Scientist: What surface does the binder cover on this target, an Acinetobacter sulfurtransferase of the TusA family?

Colleague: Two helical stretches and an adjoining loop, where exposed hydrophobic side chains lie among charged and polar ones. The structures and binding effects we discuss are all computed, not measured.

Scientist: Here is the target: MIHPHHIVDARQQPCPMPILMLKRALKSLAKGQIILVQSTDPHSQQDLTHFCQVQGLTIHHSEVQHDEFYYYIES

And here is the starting 84-residue minibinder: SVQAMLDTLEHEVDTGSAPIFTVLRPIMPIITEIDALPDKRLARRHRRRALRLAQKHRRKAAAMGTPEARRGVKVADNLIDDLQ

The predicted pose of the binder on its target:
């Protein structure tokens, strides 16, 4: 059971907004905190995976529920 | 390469072949690569180009005035704020 320290609600926001909002949130968080990113744009999976890979961030868990995408990312 | 990605983005901004609010979708992957470049002088130059492209797209979207174009303006404004 993963309890996020911060939630980035990017539902109903088109790409690239989910990635930008995550980037903004990361500026204020301590290392090792869990961020939940919520998105409804399916491009968010490719773009968030790429962002996390380049930045050295871990996506601990991801899931899809009712056409909503959820990503649990460690800062 | 970052140059090739920016060339492709510029083509999409100029032609507008994609839906207006999705034209800038690839810009965050590009910025991610720019910010990872070890040559910080080159990264700054590429970042300025990305900014100019977002501004160009914003101007084109603002001129259209449709509801979809207004979504594109909003996306562009957020990106411009981050790039400055």
């Amino acid at each position: 059971m993963i309890h996020p320290h911060h939630i980035v609600d990017a539902r109903q926001q088109p790409c690239p907004m989910p990635i930008l909002m995550l980037k903004r949130a990361l500026k204020s968080l301590a290392k090792g905190q869990i961020i939940l990113v919520q998105s409804t744009d399916p491009h968010s999976q490719q773009d968030l995976t790429h962002f996390c890979q380049v930045q050295g961030l871990t996506i601990h868990h991801s899931e899809v529920q009712h056409d909503e995408f959820y990503y649990y990312i460690e800062s | 390469s970052v140059q090739a990605m920016l060339d492709t983005l510029e083509h999409e901004v100029d032609t507008g072949s994609a839906p207006i609010f999705t034209v800038l979708r690839p810009i965050m992957p590009i910025i991610t690569e720019i910010d990872a470049l070890p040559d910080k002088r080159l990264a700054r130059r590429h970042r300025r180009r990305a900014l100019r492209l977002a501004q160009k797209h914003r101007r084109k979207a603002a001129a259209m005035g449709t509801p979809e174009a207004r979504r594109g303006v909003k996306v562009a404004d957020n990106l411009i704020d981050d790039l400055q």

What does M28A/P29A do in the binder's second helix?

Colleague: It gives a predicted gain and becomes the parent, the design to beat. M28 lies against target P16, I19 and L20, while alanine reaches only P16. Position 29 trades contact with target D47 for a brush with H50. Proline strains helices, so removing it may outweigh the lost packing, though the swaps come together.

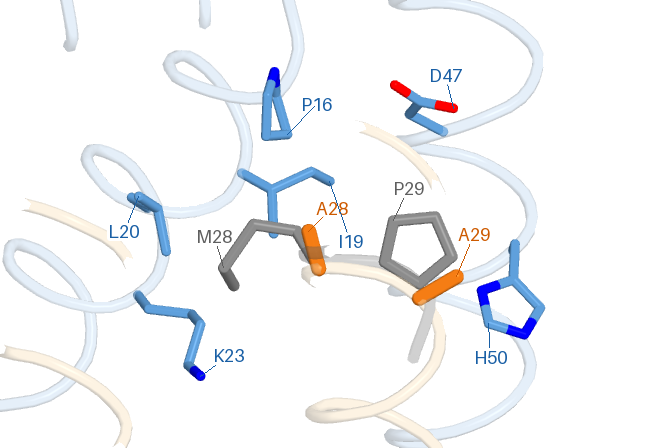
M28A/P29A near target P16, I19, L20, D47 and H50, with old side chains gray, new ones orange and target residues blue. Throughout, dashed lines are the polar contacts of just the one model drawn; a bond that most other predictions lack is treated as absent in the text.

Scientist: What about P38A, in a binder loop?

Colleague: Predicted binding is unchanged, so the parent stays. Neither proline nor alanine makes a lasting contact with the target here.

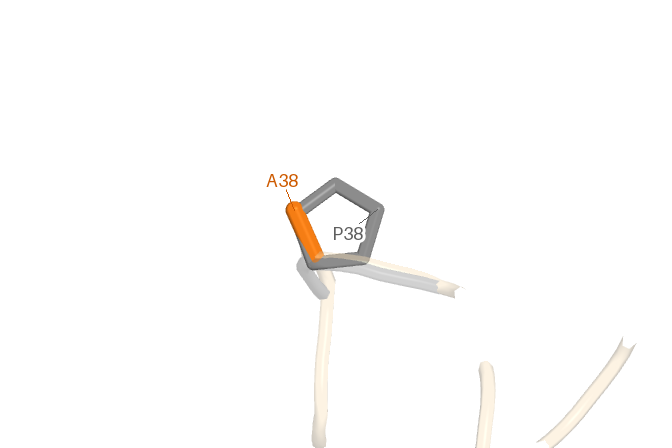
P38A, with no target residue close enough to draw.

Scientist: And A28R/N78K?

Colleague: That is a large predicted loss. In the parent, A28 touches target P16, while N78, in the fourth helix, rests against M17 and hydrogen-bonds to R24. The variant has no reliable placement, but plausibly arginine suits the hydrophobic patch poorly, or target R24 repels the lysine.

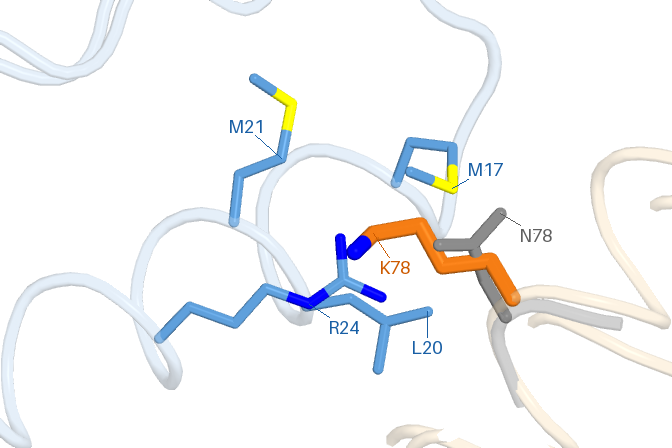
N78K laid onto the parent's pose, near target M17, L20, M21 and R24.

Scientist: How does N78Q fare alone?

Colleague: Predicted affinity holds level, and the swap is not kept. Glutamine preserves both the contact with target M17 and the hydrogen bond to R24, so a longer neutral amide appears to do the same job.

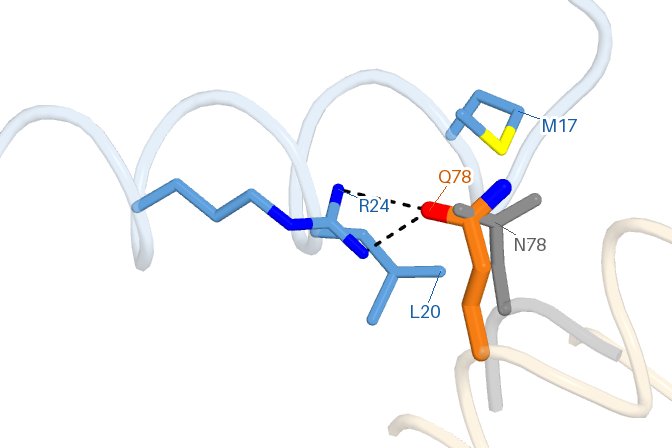
N78Q beside target M17, L20 and R24.

Scientist: What about N78Y/D82S, both in the fourth helix?

Colleague: It is predicted to bind far worse. Tyrosine spreads over target M17, L20, M21 and R24 but loses the hydrogen bond, and serine gives up D82's salt bridge to target K23. Binder E33 also loses its hold on target H50. New polar contacts form elsewhere, but apparently neither they nor the ring compensate.

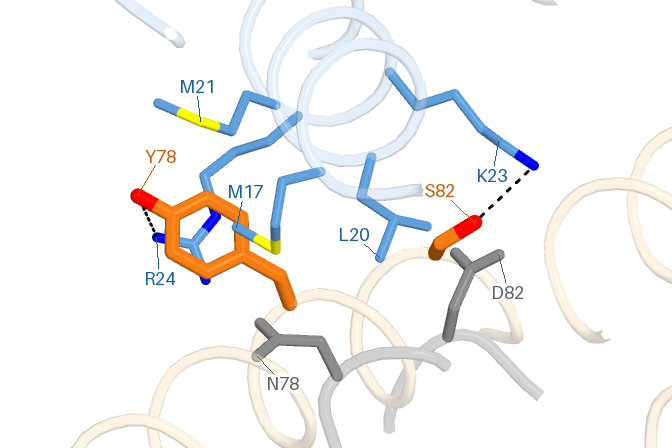
N78Y/D82S with target M17, L20, M21, K23 and R24.

Scientist: And F21M/L79M, in the second and fourth helices?

Colleague: Predicted affinity decreases sharply. Position 21 still meets target P14, but position 79, whose leucine touches target P16 and L20, keeps only P16. Binder R25 also slips off target C15. Flexible methionines may fit less snugly, though these small changes hardly explain so large a drop.

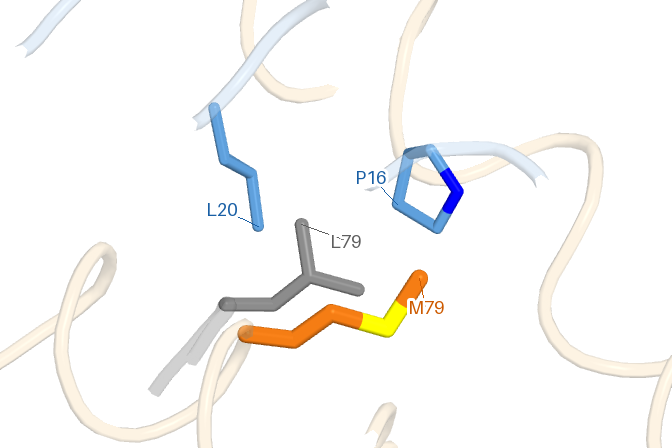
L79M next to target P16 and L20.

Scientist: What happens with L79M/D82A?

Colleague: Predicted binding is greatly reduced. M79 again misses target L20, and alanine cannot form the salt bridge to K23. The binder shifts, pulling its F21 from target P14 and its R25 from C15 and D47. Both designs with L79M suffer, which casts suspicion on it without isolating it.

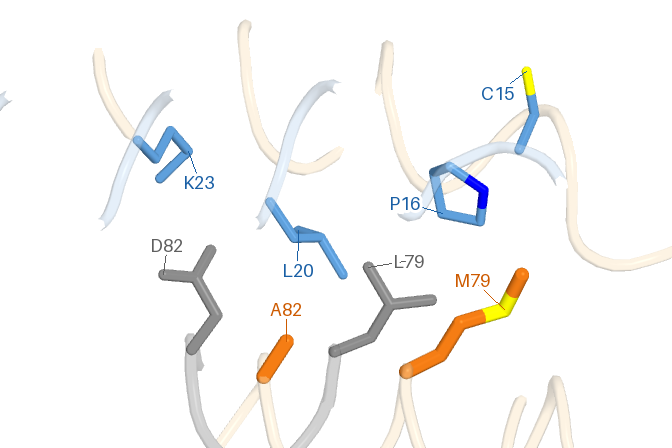
L79M/D82A near target C15, P16, L20 and K23.

Scientist: What does R49E/R71S do?

Colleague: It is predicted to improve binding and becomes the parent. Position 49, in the third helix, makes no sustained target contact, and position 71, in the fourth, only grazes target P14 before and after. Elsewhere, binder T32 gains a backbone hydrogen bond with target Q55, and E33 reaches V54. Reducing the binder's positive charge might help, but the swapped residues' contacts do not explain the gain.

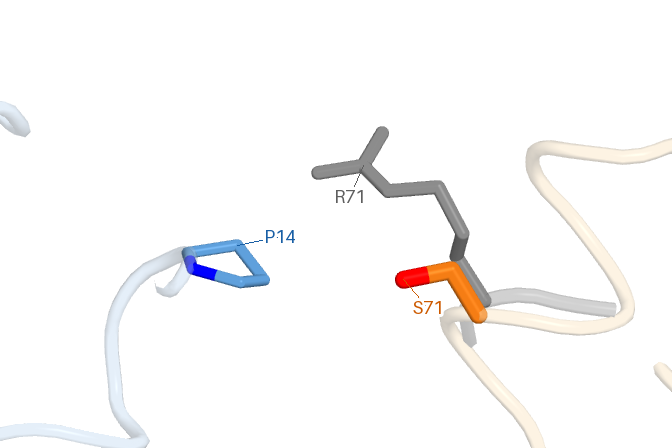
R71S near target P14.

Scientist: And A28M, restoring the starting residue?

Colleague: Predicted affinity increases, making this the parent. Methionine extends beyond target P16 to I19 and L20 again, plausibly burying hydrophobic surface that alanine cannot reach, although binder L79 loses touch with L20. This suggests that the earlier gain from M28A/P29A comes from removing the proline.

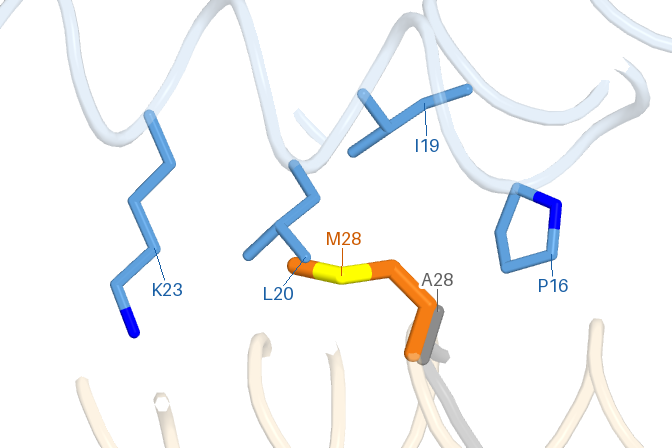
A28M with target P16, I19, L20 and K23.

Scientist: How about L24F/M28I, a helical turn apart?

Colleague: The pair is predicted to impair binding severely. Phenylalanine presses on target P16, which leucine only skims, and isoleucine touches the same residues as methionine. Binder D81 loses its salt bridge to target R24, while R25 gains a hydrogen bond to Q46. The contacts leave the loss largely unexplained, though a rigid ring beside a branched side chain may crowd P16.

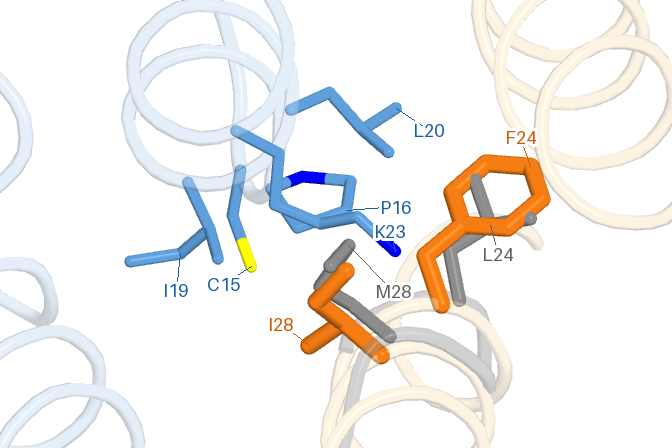
L24F/M28I around target C15, P16, I19, L20 and K23.

Scientist: What about E33F/V75K?

Colleague: It brings a steep predicted loss, with no dependable bound arrangement. In the parent, E33 in the second helix hydrogen-bonds to target H50 and touches V54, while V75 in the fourth covers P16 and M17. Phenylalanine cannot make that bond, and lysine brings charge to a nonpolar spot, so either could be responsible.

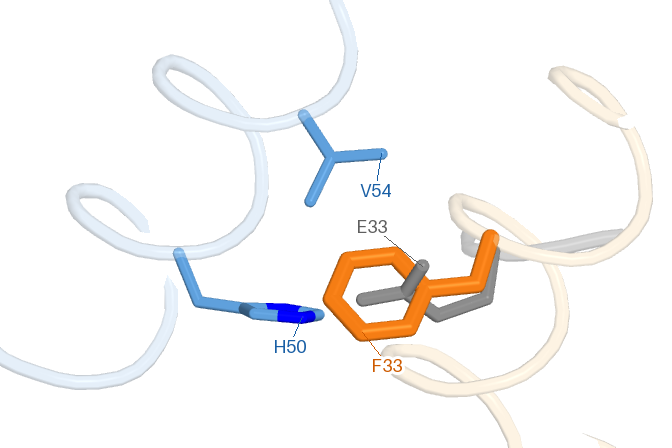
E33F laid onto the parent's pose, beside target H50 and V54.

Scientist: And A36Q, further along the second helix?

Colleague: Predicted binding is about the same, so the parent stands. Alanine scarcely reaches target V54 and Q55, whereas glutamine lies against both and hydrogen-bonds to Q55. At this edge, the new bond may merely replace one with water.

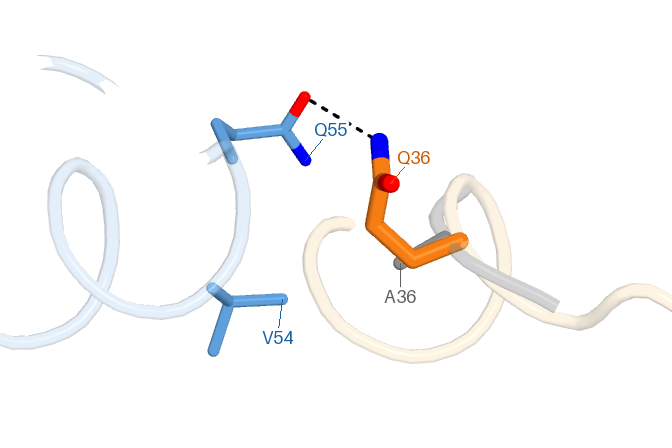
A36Q beside target V54 and Q55.

Scientist: What does R25I/E33I do to that helix?

Colleague: It is predicted to bind much worse, and its position on the target becomes uncertain. The parent's R25 runs along target C15 and H43 and forms a salt bridge with D47. Isoleucines can supply neither that bridge nor E33's hydrogen bond to target H50, which suggests this side needs polar partners.

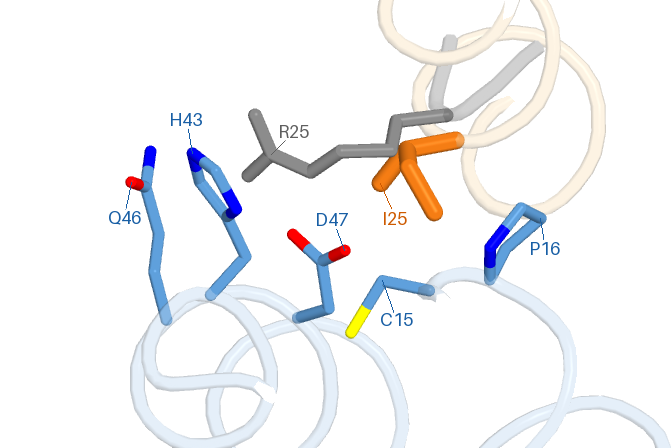
R25I laid onto the parent's pose, near target C15, P16, H43, Q46 and D47.

Scientist: And R25E/D35H, in the same helix?

Colleague: Predicted affinity falls a long way, and no trustworthy pose emerges. Glutamate would face target D47 with a like charge, while histidine, being mostly neutral, would likely forfeit D35's salt bridge to target K23. Their shares of the loss cannot be separated.

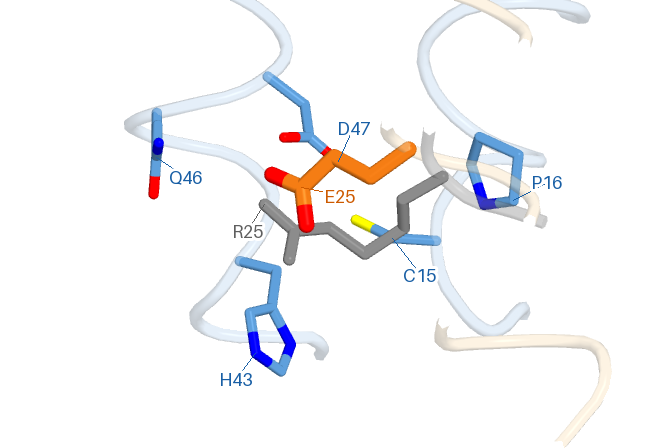
R25E laid onto the parent's pose, near target C15, P16, H43, Q46 and D47.

Scientist: How does F21Y/L24N fare?

Colleague: There is no clear predicted gain or loss, and the parent is retained. Tyrosine loses phenylalanine's contact with target P14, while asparagine settles against P16 more than leucine does. The effects may cancel, or both positions may tolerate some variation.

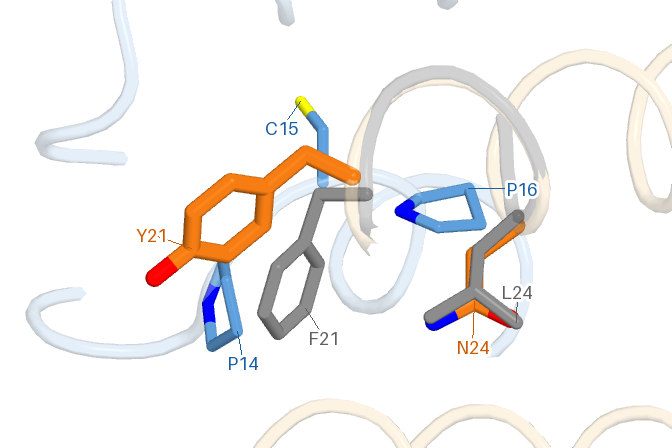
F21Y/L24N by target P14, C15 and P16.

Scientist: And D82E?

Colleague: Predicted binding is essentially unchanged, so the swap is left out. Glutamate keeps the contacts with target L20 and K23 and extends its salt bridging from K23 to R24 and K27. Binder D81 loses its own bridge to R24, so the pairing may mostly be redistributed.

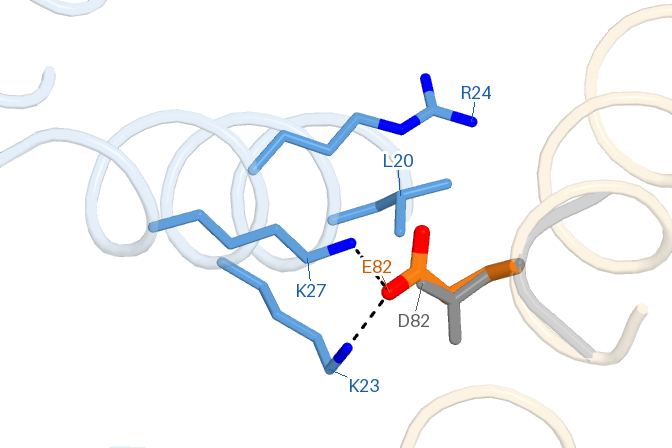
D82E among target L20, K23, R24 and K27.

Scientist: Which design is best overall?

Colleague: The one carrying P29A/R49E/R71S, with M28 restored. It has a confidently modelled interface and is predicted to bind far better than the start: SVQAMLDTLEHEVDTGSAPIFTVLRPIMAIITEIDALPDKRLARRHRREALRLAQKHRRKAAAMGTPEARSGVKVADNLIDDLQ

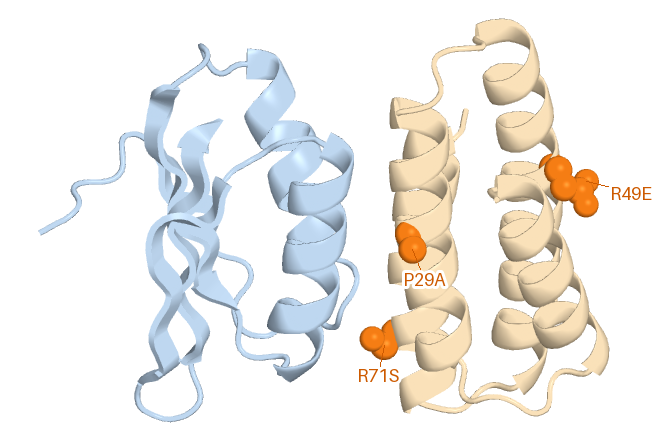
The final complex, with the target pale blue, the binder pale orange and side chains that differ from the start as orange spheres.

Scientist: So what does this target want from a binder?

Colleague: The predictions favor a hydrophobic center with matched polar partners around it. Binder M28 covers target P16, I19 and L20, flanked by V75 and L79, with F21 against P14. Binder R25 supplies a positive charge for target D47, E33 hydrogen-bonds to H50, and T32 nestles against H50, F51, V54 and Q55. Target K23 and R24 are met by acids at binder 35, 81 and 82 and a neutral amide at 78. Aspartate or glutamate serves at 82, and asparagine or glutamine at 78.

The predictions also favor alanine over proline at binder 29, and R49E/R71S as a pair. They argue against charge on the hydrophobic center, methionine at 79 and removing the polar partners of target D47, H50 and K23, though that evidence comes from paired swaps. Extra contacts at the rim bring no predicted gain by themselves.